Designing a nanobody against a Vibrio DUF3293 protein

The starting design is a nanobody that sits against a helix and neighbouring loops of its target, a DUF3293 domain-containing protein from Vibrio. None of these binders has been made or tested; all structures and binding effects are predictions.

Target: MKIDAQLWAAYADPYFRFQSPVKCRCFAIITAWNPASVWRSNEENNRNNRQLRQDIDHNYYVDVLVGDEIFSWAEESFAVEVSLQKAVELGRKFGQNAVYYAESEELFLVSCDENETKLALGKWQLRCR

Starting design: QVQLQESGGGLVQAGGSLRLSCTTSGFTIRTYILSWFRQAPGEEREFVGAIQGSSGTTYYADSVKGRFTISRDNAKNTFYLQMNSLKTEDTAVYYCAARPQGPSYDDEQDYWGQGTQVTVSS

This is the structural model for those sequences.
Amino acid sequence: MKIDAQLWAAYADPYFRFQSPVKCRCFAIITAWNPASVWRSNEENNRNNRQLRQDIDHNYYVDVLVGDEIFSWAEESFAVEVSLQKAVELGRKFGQNAVYYAESEELFLVSCDENETKLALGKWQLRCR
Amino acid sequence: QVQLQESGGGLVQAGGSLRLSCTTSGFTIRTYILSWFRQAPGEEREFVGAIQGSSGTTYYADSVKGRFTISRDNAKNTFYLQMNSLKTEDTAVYYCAARPQGPSYDDEQDYWGQGTQVTVSS
Repeated sequence: MKIDAQLWAAYADPYFRFQSPVKCRCFAIITAWNPASVWRSNEENNRNNRQLRQDIDHNYYVDVLVGDEIFSWAEESFAVEVSLQKAVELGRKFGQNAVYYAESEELFLVSCDENETKLALGKWQLRCR
Repeated sequence: QVQLQESGGGLVQAGGSLRLSCTTSGFTIRTYILSWFRQAPGEEREFVGAIQGSSGTTYYADSVKGRFTISRDNAKNTFYLQMNSLKTEDTAVYYCAARPQGPSYDDEQDYWGQGTQVTVSS
């Protein structure tokens, strides 16, 4: 595995705060914040997310915060209607170690490395706060 | 000063059980990812499992899934590794570790214990 195991464990416990209801059955949750899992300034993160937004501008998407259960930390992200393959491509483009993917109610953590390791996280609706 | 100290290691027969404790000071475990690693002689350090101090959610390496359980007691600033159905290949020095919760990480923020020996005899 190319992702640090402690980071993977942290990624496996996400919580979501959607800005509006998601109206599609399958979607990815992707951010351009903190590429390579290295902390970046808010200015850099916002710039990166503007670039990601341009890449998904023709897709249906909603804004979502992804963080820990009490949102003591959070990353501004997009829930976007794309295929899993496209989600991994976007994750790689923006230096992300992993993306989330929802297939109907089931949420997965998917690594962006060559293995594309997929971990089931249960129902995404139970992680909404 | 941050400190992590493992205890509970020892010699046990295959099929037996041991419980390791990691007592911490100098930080509150509630906002940390709390992990166990192990290292056999001549091998790389191997991840065993982790618990989120805040939510209590756990994650385990495939090699220990179903046999090992991680728990924590936030009031005591302590977390635990319950090891059941031990095999000889579980023989290693076990380390506890702590890292602040978050989407990013800096190696300098990782805290490590000194290790405790677990030996599983056949």

Numbering is sequential along each chain. Binder residues I33, S35, F37, F47, Y59, R99 and Y105 meet the target's D4 and the helix from A5 to A10. In CDR2, Q52, S55 and T57 surround target D13. In CDR3, P103 rests on target W73 and E75, while S104 lies along the target's S37 to W39 loop. Each round mutates the template, meaning the best design so far.

Problem: Does P103K, in CDR3, weaken or strengthen the binder's grip?

Solution: It weakens the predicted grip, so the template stays. Proline lies against target W73 and E75, whereas the lysine variant cannot be placed reliably. A long, flexible side chain may be a poor substitute for a compact ring that stiffens the loop.

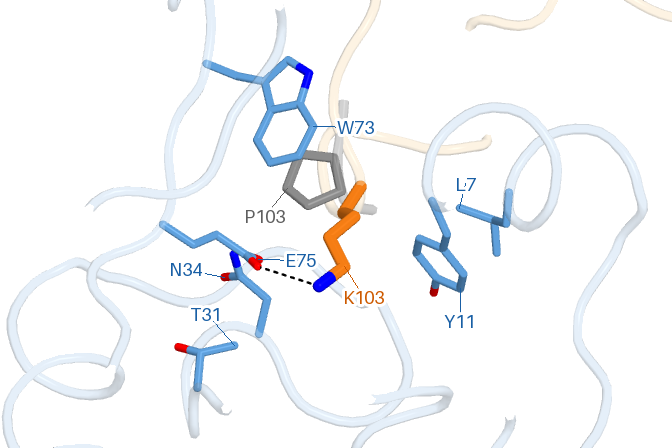
P103K near target W73 and E75, with the old side chain gray, the new one orange and target residues blue. Here and below, any dashes link polar atoms that lie close in one sampled model; the text follows the consensus of the predictions, so the two can differ.

Problem: The CDR2 variant T57S and the template bind about equally. True or false?

Solution: False; the variant is predicted to bind better and becomes the template. Serine still touches target D13 but gives up threonine's hydrogen bond to it, while binder I33 gains contact with target A9. Shedding a methyl group may let the binder settle against the helix.

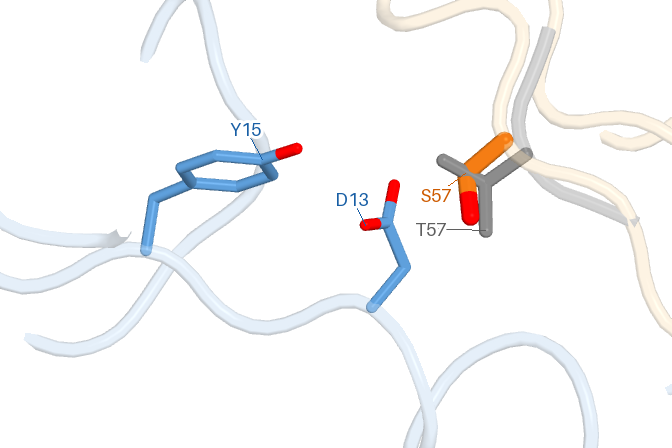
T57S beside target D13 and Y15.

Problem: What does I33H, in CDR1, do to binding?

Solution: It greatly weakens predicted binding. Isoleucine covers target A9 and A10, and with histidine no dependable pose emerges. These small, nonpolar helix residues probably suit an aliphatic partner better than a polar ring.

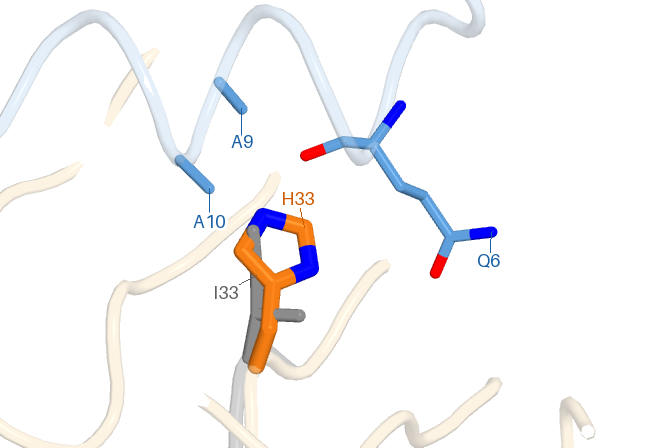
I33H overlaid on the template's pose, near target Q6, A9 and A10.

Problem: After Q52E, in CDR2, does the binder hold the target more or less avidly?

Solution: Far less avidly, the prediction suggests. Glutamine hydrogen-bonds to the backbone of target A9 and touches target D13. The variant's placement is uncertain, but glutamate lacks the amide's hydrogen-bond donor, and its negative charge would probably repel that aspartate.

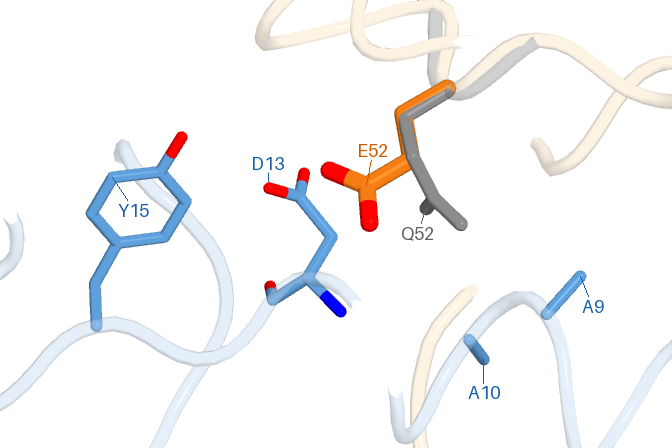
Q52E overlaid on the template's pose, near target A9 and D13.

Problem: Is complex formation favoured or disfavoured by Y59I, in CDR2?

Solution: Disfavoured, as modelled. Tyrosine hydrogen-bonds to target W8 and lies against target W8, A9 and L119. Isoleucine keeps only the A9 contact, presumably lacking the reach and the hydroxyl for the rest. Elsewhere, binder S54 leaves target I70, and a new backbone hydrogen bond from binder P103 to target S37 does not compensate.

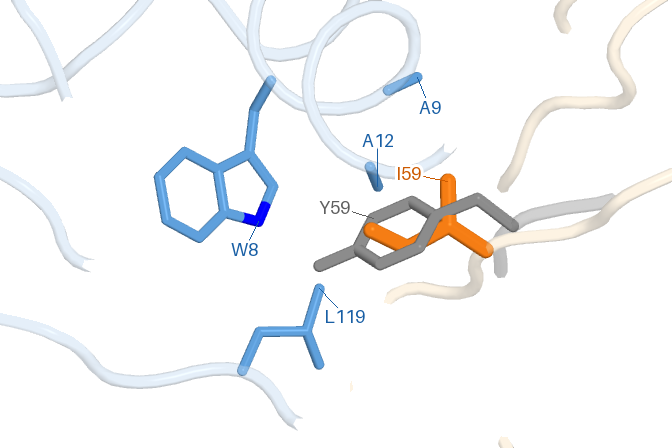
Y59I among target W8, A9 and L119.

Problem: Briefly: S104D, in CDR3, and binding?

Solution: It severely impairs predicted binding. Serine fits against target V38 and W39, while the aspartate variant has no trustworthy pose. Placing a charge against these hydrophobic side chains is likely to be costly.

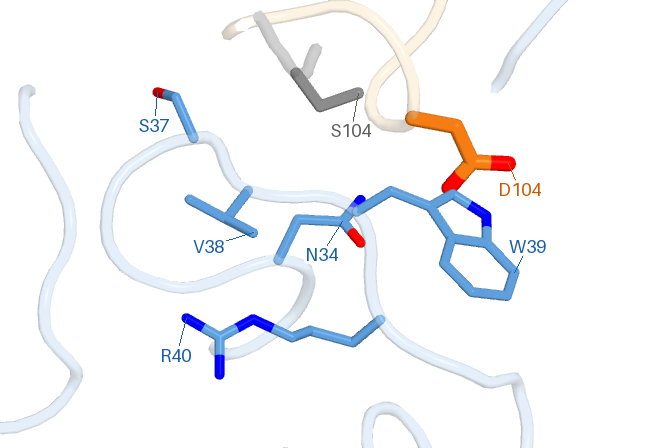
S104D overlaid on the template's pose, near target V38 and W39.

Problem: Would R99Y, in CDR3, loosen or tighten the binder's grip?

Solution: It loosens the modelled grip. Tyrosine keeps arginine's contact with target Q6 but cannot form its salt bridge to target D4. Binder P103 gains contacts with target N34 and W39, yet binder S35 and S54 lose packing against target Q6 and I70, respectively, and binder Q101 loses its hydrogen bond to target D68. The cost may therefore be spread across the interface.

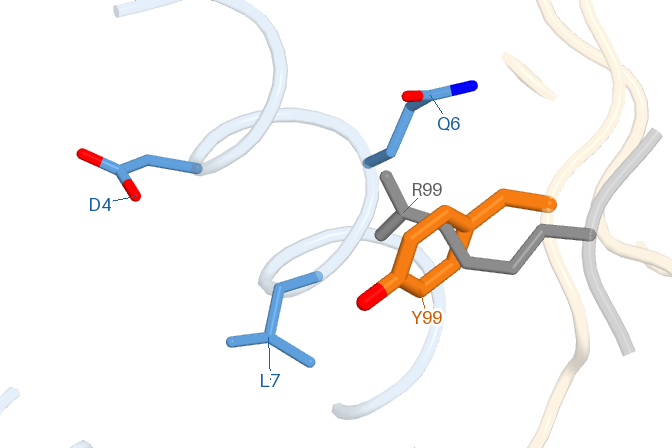
R99Y beside target D4, Q6 and L7.

Problem: Added to the template carrying T57S, P103K leaves binding about the same. True or false?

Solution: False; the variant is predicted to bind worse. Lysine forms a salt bridge with target E75, hydrogen-bonds to target Q96 and touches target Y11 and S37, but loses proline's contact with target W73. The new polar bonds apparently cannot replace the ring's fit or rigidity.

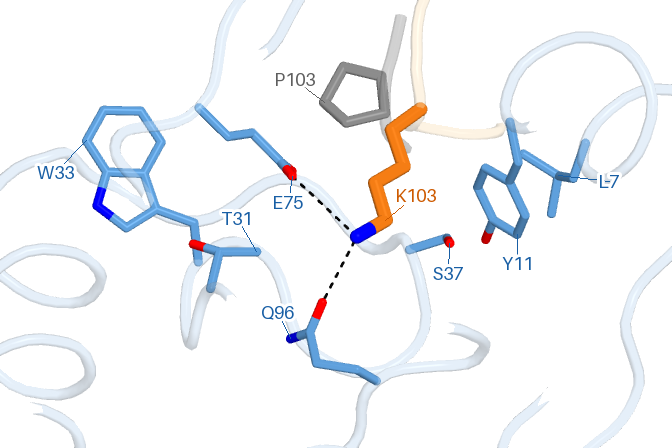
P103K among target Y11, S37, E75 and Q96.

Problem: What does P103Y do to binding?

Solution: It sharply weakens computed binding. Where proline nestles against target W73 and E75, tyrosine yields no reliable arrangement. An aromatic ring may simply be too large for this part of CDR3.

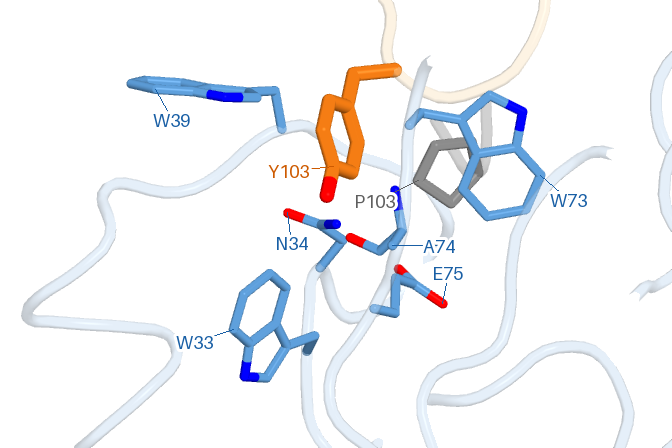
P103Y overlaid on the template's pose, near target W39, W73 and E75.

Problem: After T31N, in CDR1, does the binder bind more or less avidly?

Solution: Much less avidly, by prediction. Threonine only grazes target I70, and asparagine makes no lasting contact, which hardly explains so large a drop. The effect may be indirect: binder I33 and Q52 lose their contacts with target A9, and binder S54 parts from target I70.

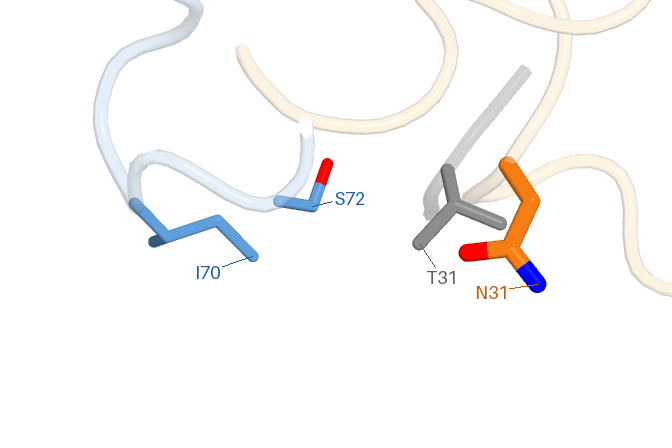
The binder's T31N near target I70 and S72.

Problem: Is complex formation favoured or disfavoured by S35G, in CDR1?

Solution: Strongly disfavoured in the model. Serine both touches and hydrogen-bonds to target Q6, and the glycine variant cannot be positioned with confidence. Removing the side chain forfeits that support and may also make the binder's backbone more mobile.

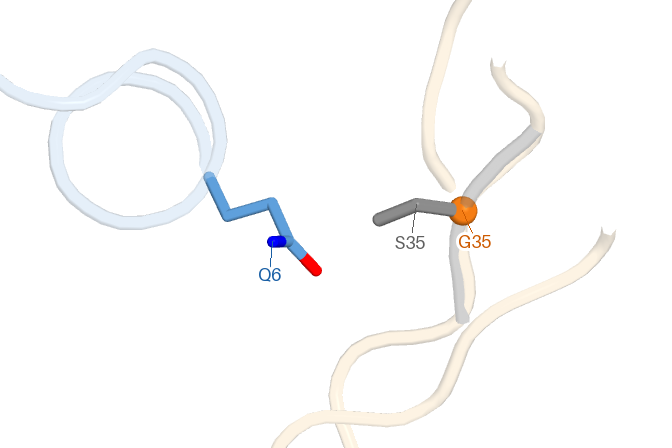
S35G overlaid on the template's pose, beside target Q6.

Problem: In short: S54Y, in CDR2, and binding?

Solution: Predicted binding suffers greatly. The small serine sits against target I70, whereas tyrosine leaves the pose unresolved. Its bulk may crowd the target loop running from D68 to I70.

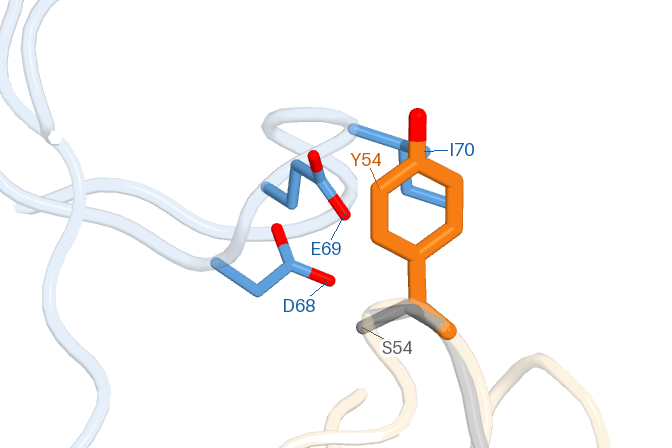
S54Y overlaid on the template's pose, near target D68, E69 and I70.

Problem: Does P103L weaken or strengthen the hold on the target?

Solution: It weakens the predicted hold by a wide margin. Proline's seat on target W73 and E75 gives way to an uncertain pose. Leucine is nonpolar too, so hydrophobicity alone seems insufficient, and proline's shape or backbone constraint probably matters.

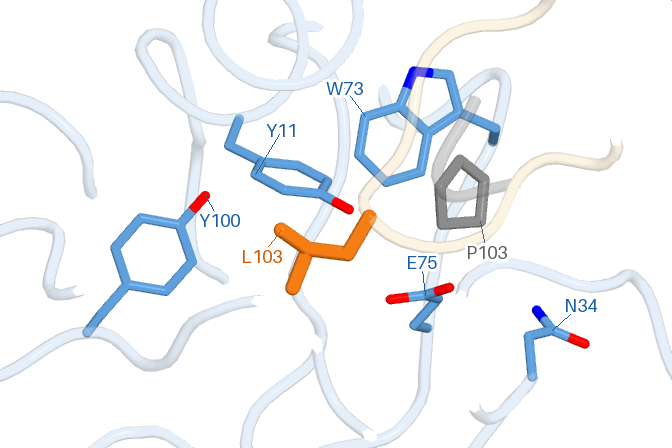
P103L near target N34, W73 and E75.

Problem: The Q52S variant and the template bind about equally. True or false?

Solution: False; the variant has better predicted binding and becomes the template. Serine trades glutamine's hydrogen bond to the target A9 backbone for one to target D13, and binder P103 gains packing against target N34 and S37. Binder S54 and S57 lose packing on target I70 and D13, respectively, while binder Q101 now touches target D68 without a hydrogen bond. A small, neutral donor seems to suit the target's D13, unlike the glutamate tried earlier.

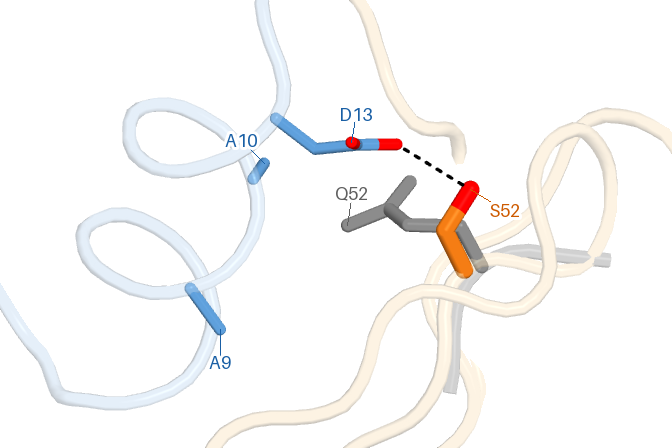
Q52S beside target A9, A10 and D13.

Problem: What does P103R do to binding of the Q52S/T57S template?

Solution: It weakens modelled binding drastically. Proline now contacts target N34, S37, V38, W39 and W73, with a backbone hydrogen bond to W39. Arginine exchanges these for contact with target Y11 and a salt bridge to target E75, and binder S104 loses its backbone bond to target S37. Reaching the charge appears to draw CDR3 off the target loop.

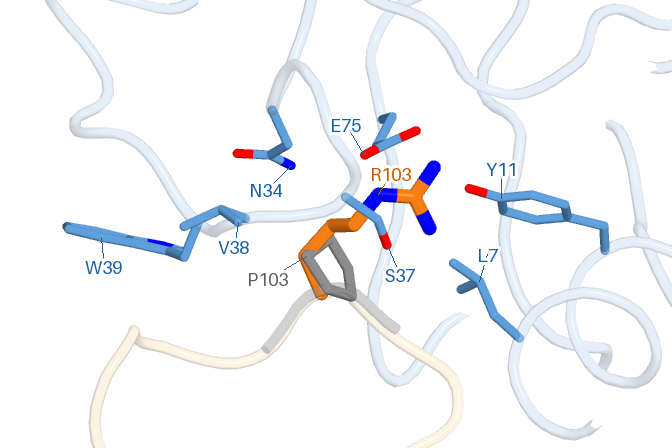
P103R among target Y11, S37, W39 and E75.

Problem: After D110S, in CDR3, does the binder bind more or less avidly?

Solution: More avidly, the model suggests, and the mutation joins the template. Serine preserves the hydrogen bond to target Q6. Binder Q101 shifts from target D68 to A10, and binder R99 loses its salt bridge to target D4. The contacts do not clearly explain the gain, though a neutral side chain may be cheaper to bury than aspartate.

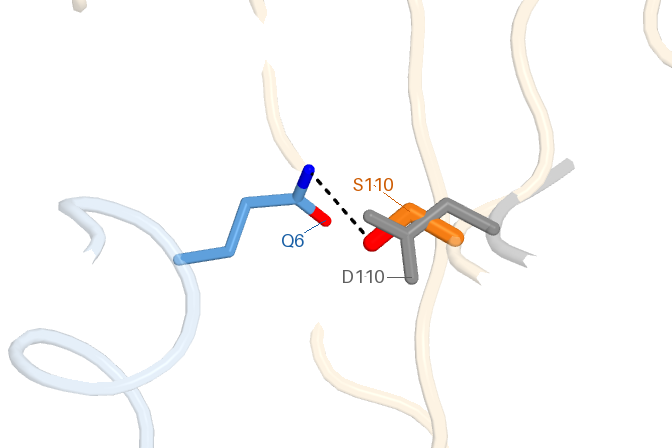
D110S beside target Q6.

Problem: Is complex formation favoured or disfavoured by R99Y on the Q52S/T57S/D110S template?

Solution: Heavily disfavoured, as computed. Both side chains touch target Q6 and L7, but with tyrosine, binder P103 loses contact with target S37 and V38. This template already lacks the salt bridge to target D4, so arginine's value probably includes a slender, flexible shape that lets CDR3 sit well.

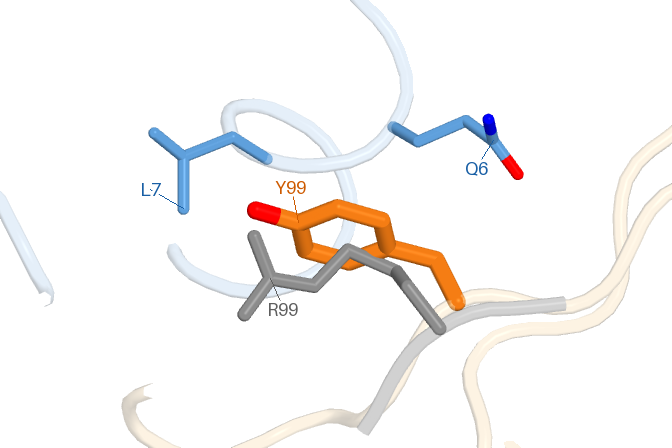
R99Y beside target Q6 and L7.

Problem: Briefly: Q101P, in CDR3, and binding?

Solution: It greatly impairs predicted binding. Glutamine touches target A10, whereas proline meets target D68, and binder R99 loses contact with target L7. Proline's restricted backbone may bend this stretch of the loop away from the helix.

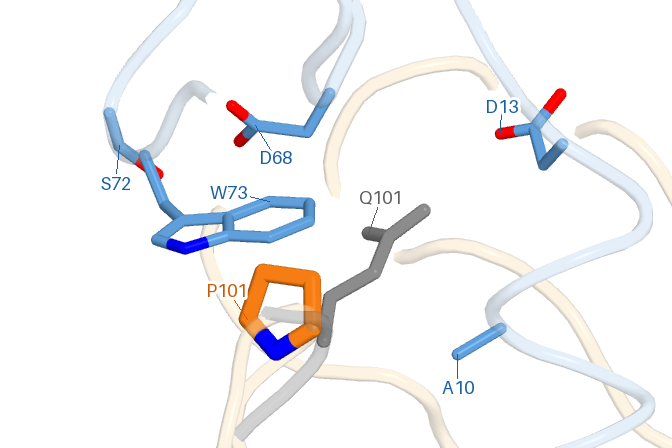
Q101P near target A10 and D68.

The best design overall carries Q52S/T57S/D110S. It is predicted to bind far better than the start, and its interface is modelled with confidence.

Final design: QVQLQESGGGLVQAGGSLRLSCTTSGFTIRTYILSWFRQAPGEEREFVGAISGSSGSTYYADSVKGRFTISRDNAKNTFYLQMNSLKTEDTAVYYCAARPQGPSYDDEQSYWGQGTQVTVSS

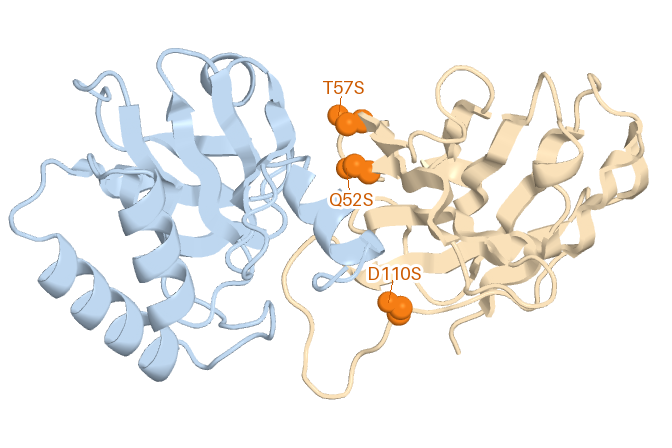
The whole final complex, with the target pale blue, the binder pale orange and the Q52S/T57S/D110S side chains as orange spheres.

Along the target helix, the predictions favour aliphatic I33 over target A9 and A10, and aromatic Y59 against target W8 and L119. They also favour small polar S35 and S110 beside target Q6, R99 along target Q6 and L7, and Q101 at target A10. Framework F37 and F47 cover target A5, although no round varies them. Around target D13, the preference is for small, neutral hydrogen-bond donors, supplied by binder S52, S55 and S57. At the target's N34 to W39 loop, it is for compact P103 and S104, whose backbones hydrogen-bond to the target.

The predictions argue against acidic residues at binder positions 52 and 104, bulky replacements at 54 and 103, and the mutations T31N, I33H, S35G, Y59I, R99Y and Q101P. Overall, they favour a close fit and neutral hydrogen bonds over salt bridges gained at the expense of packing.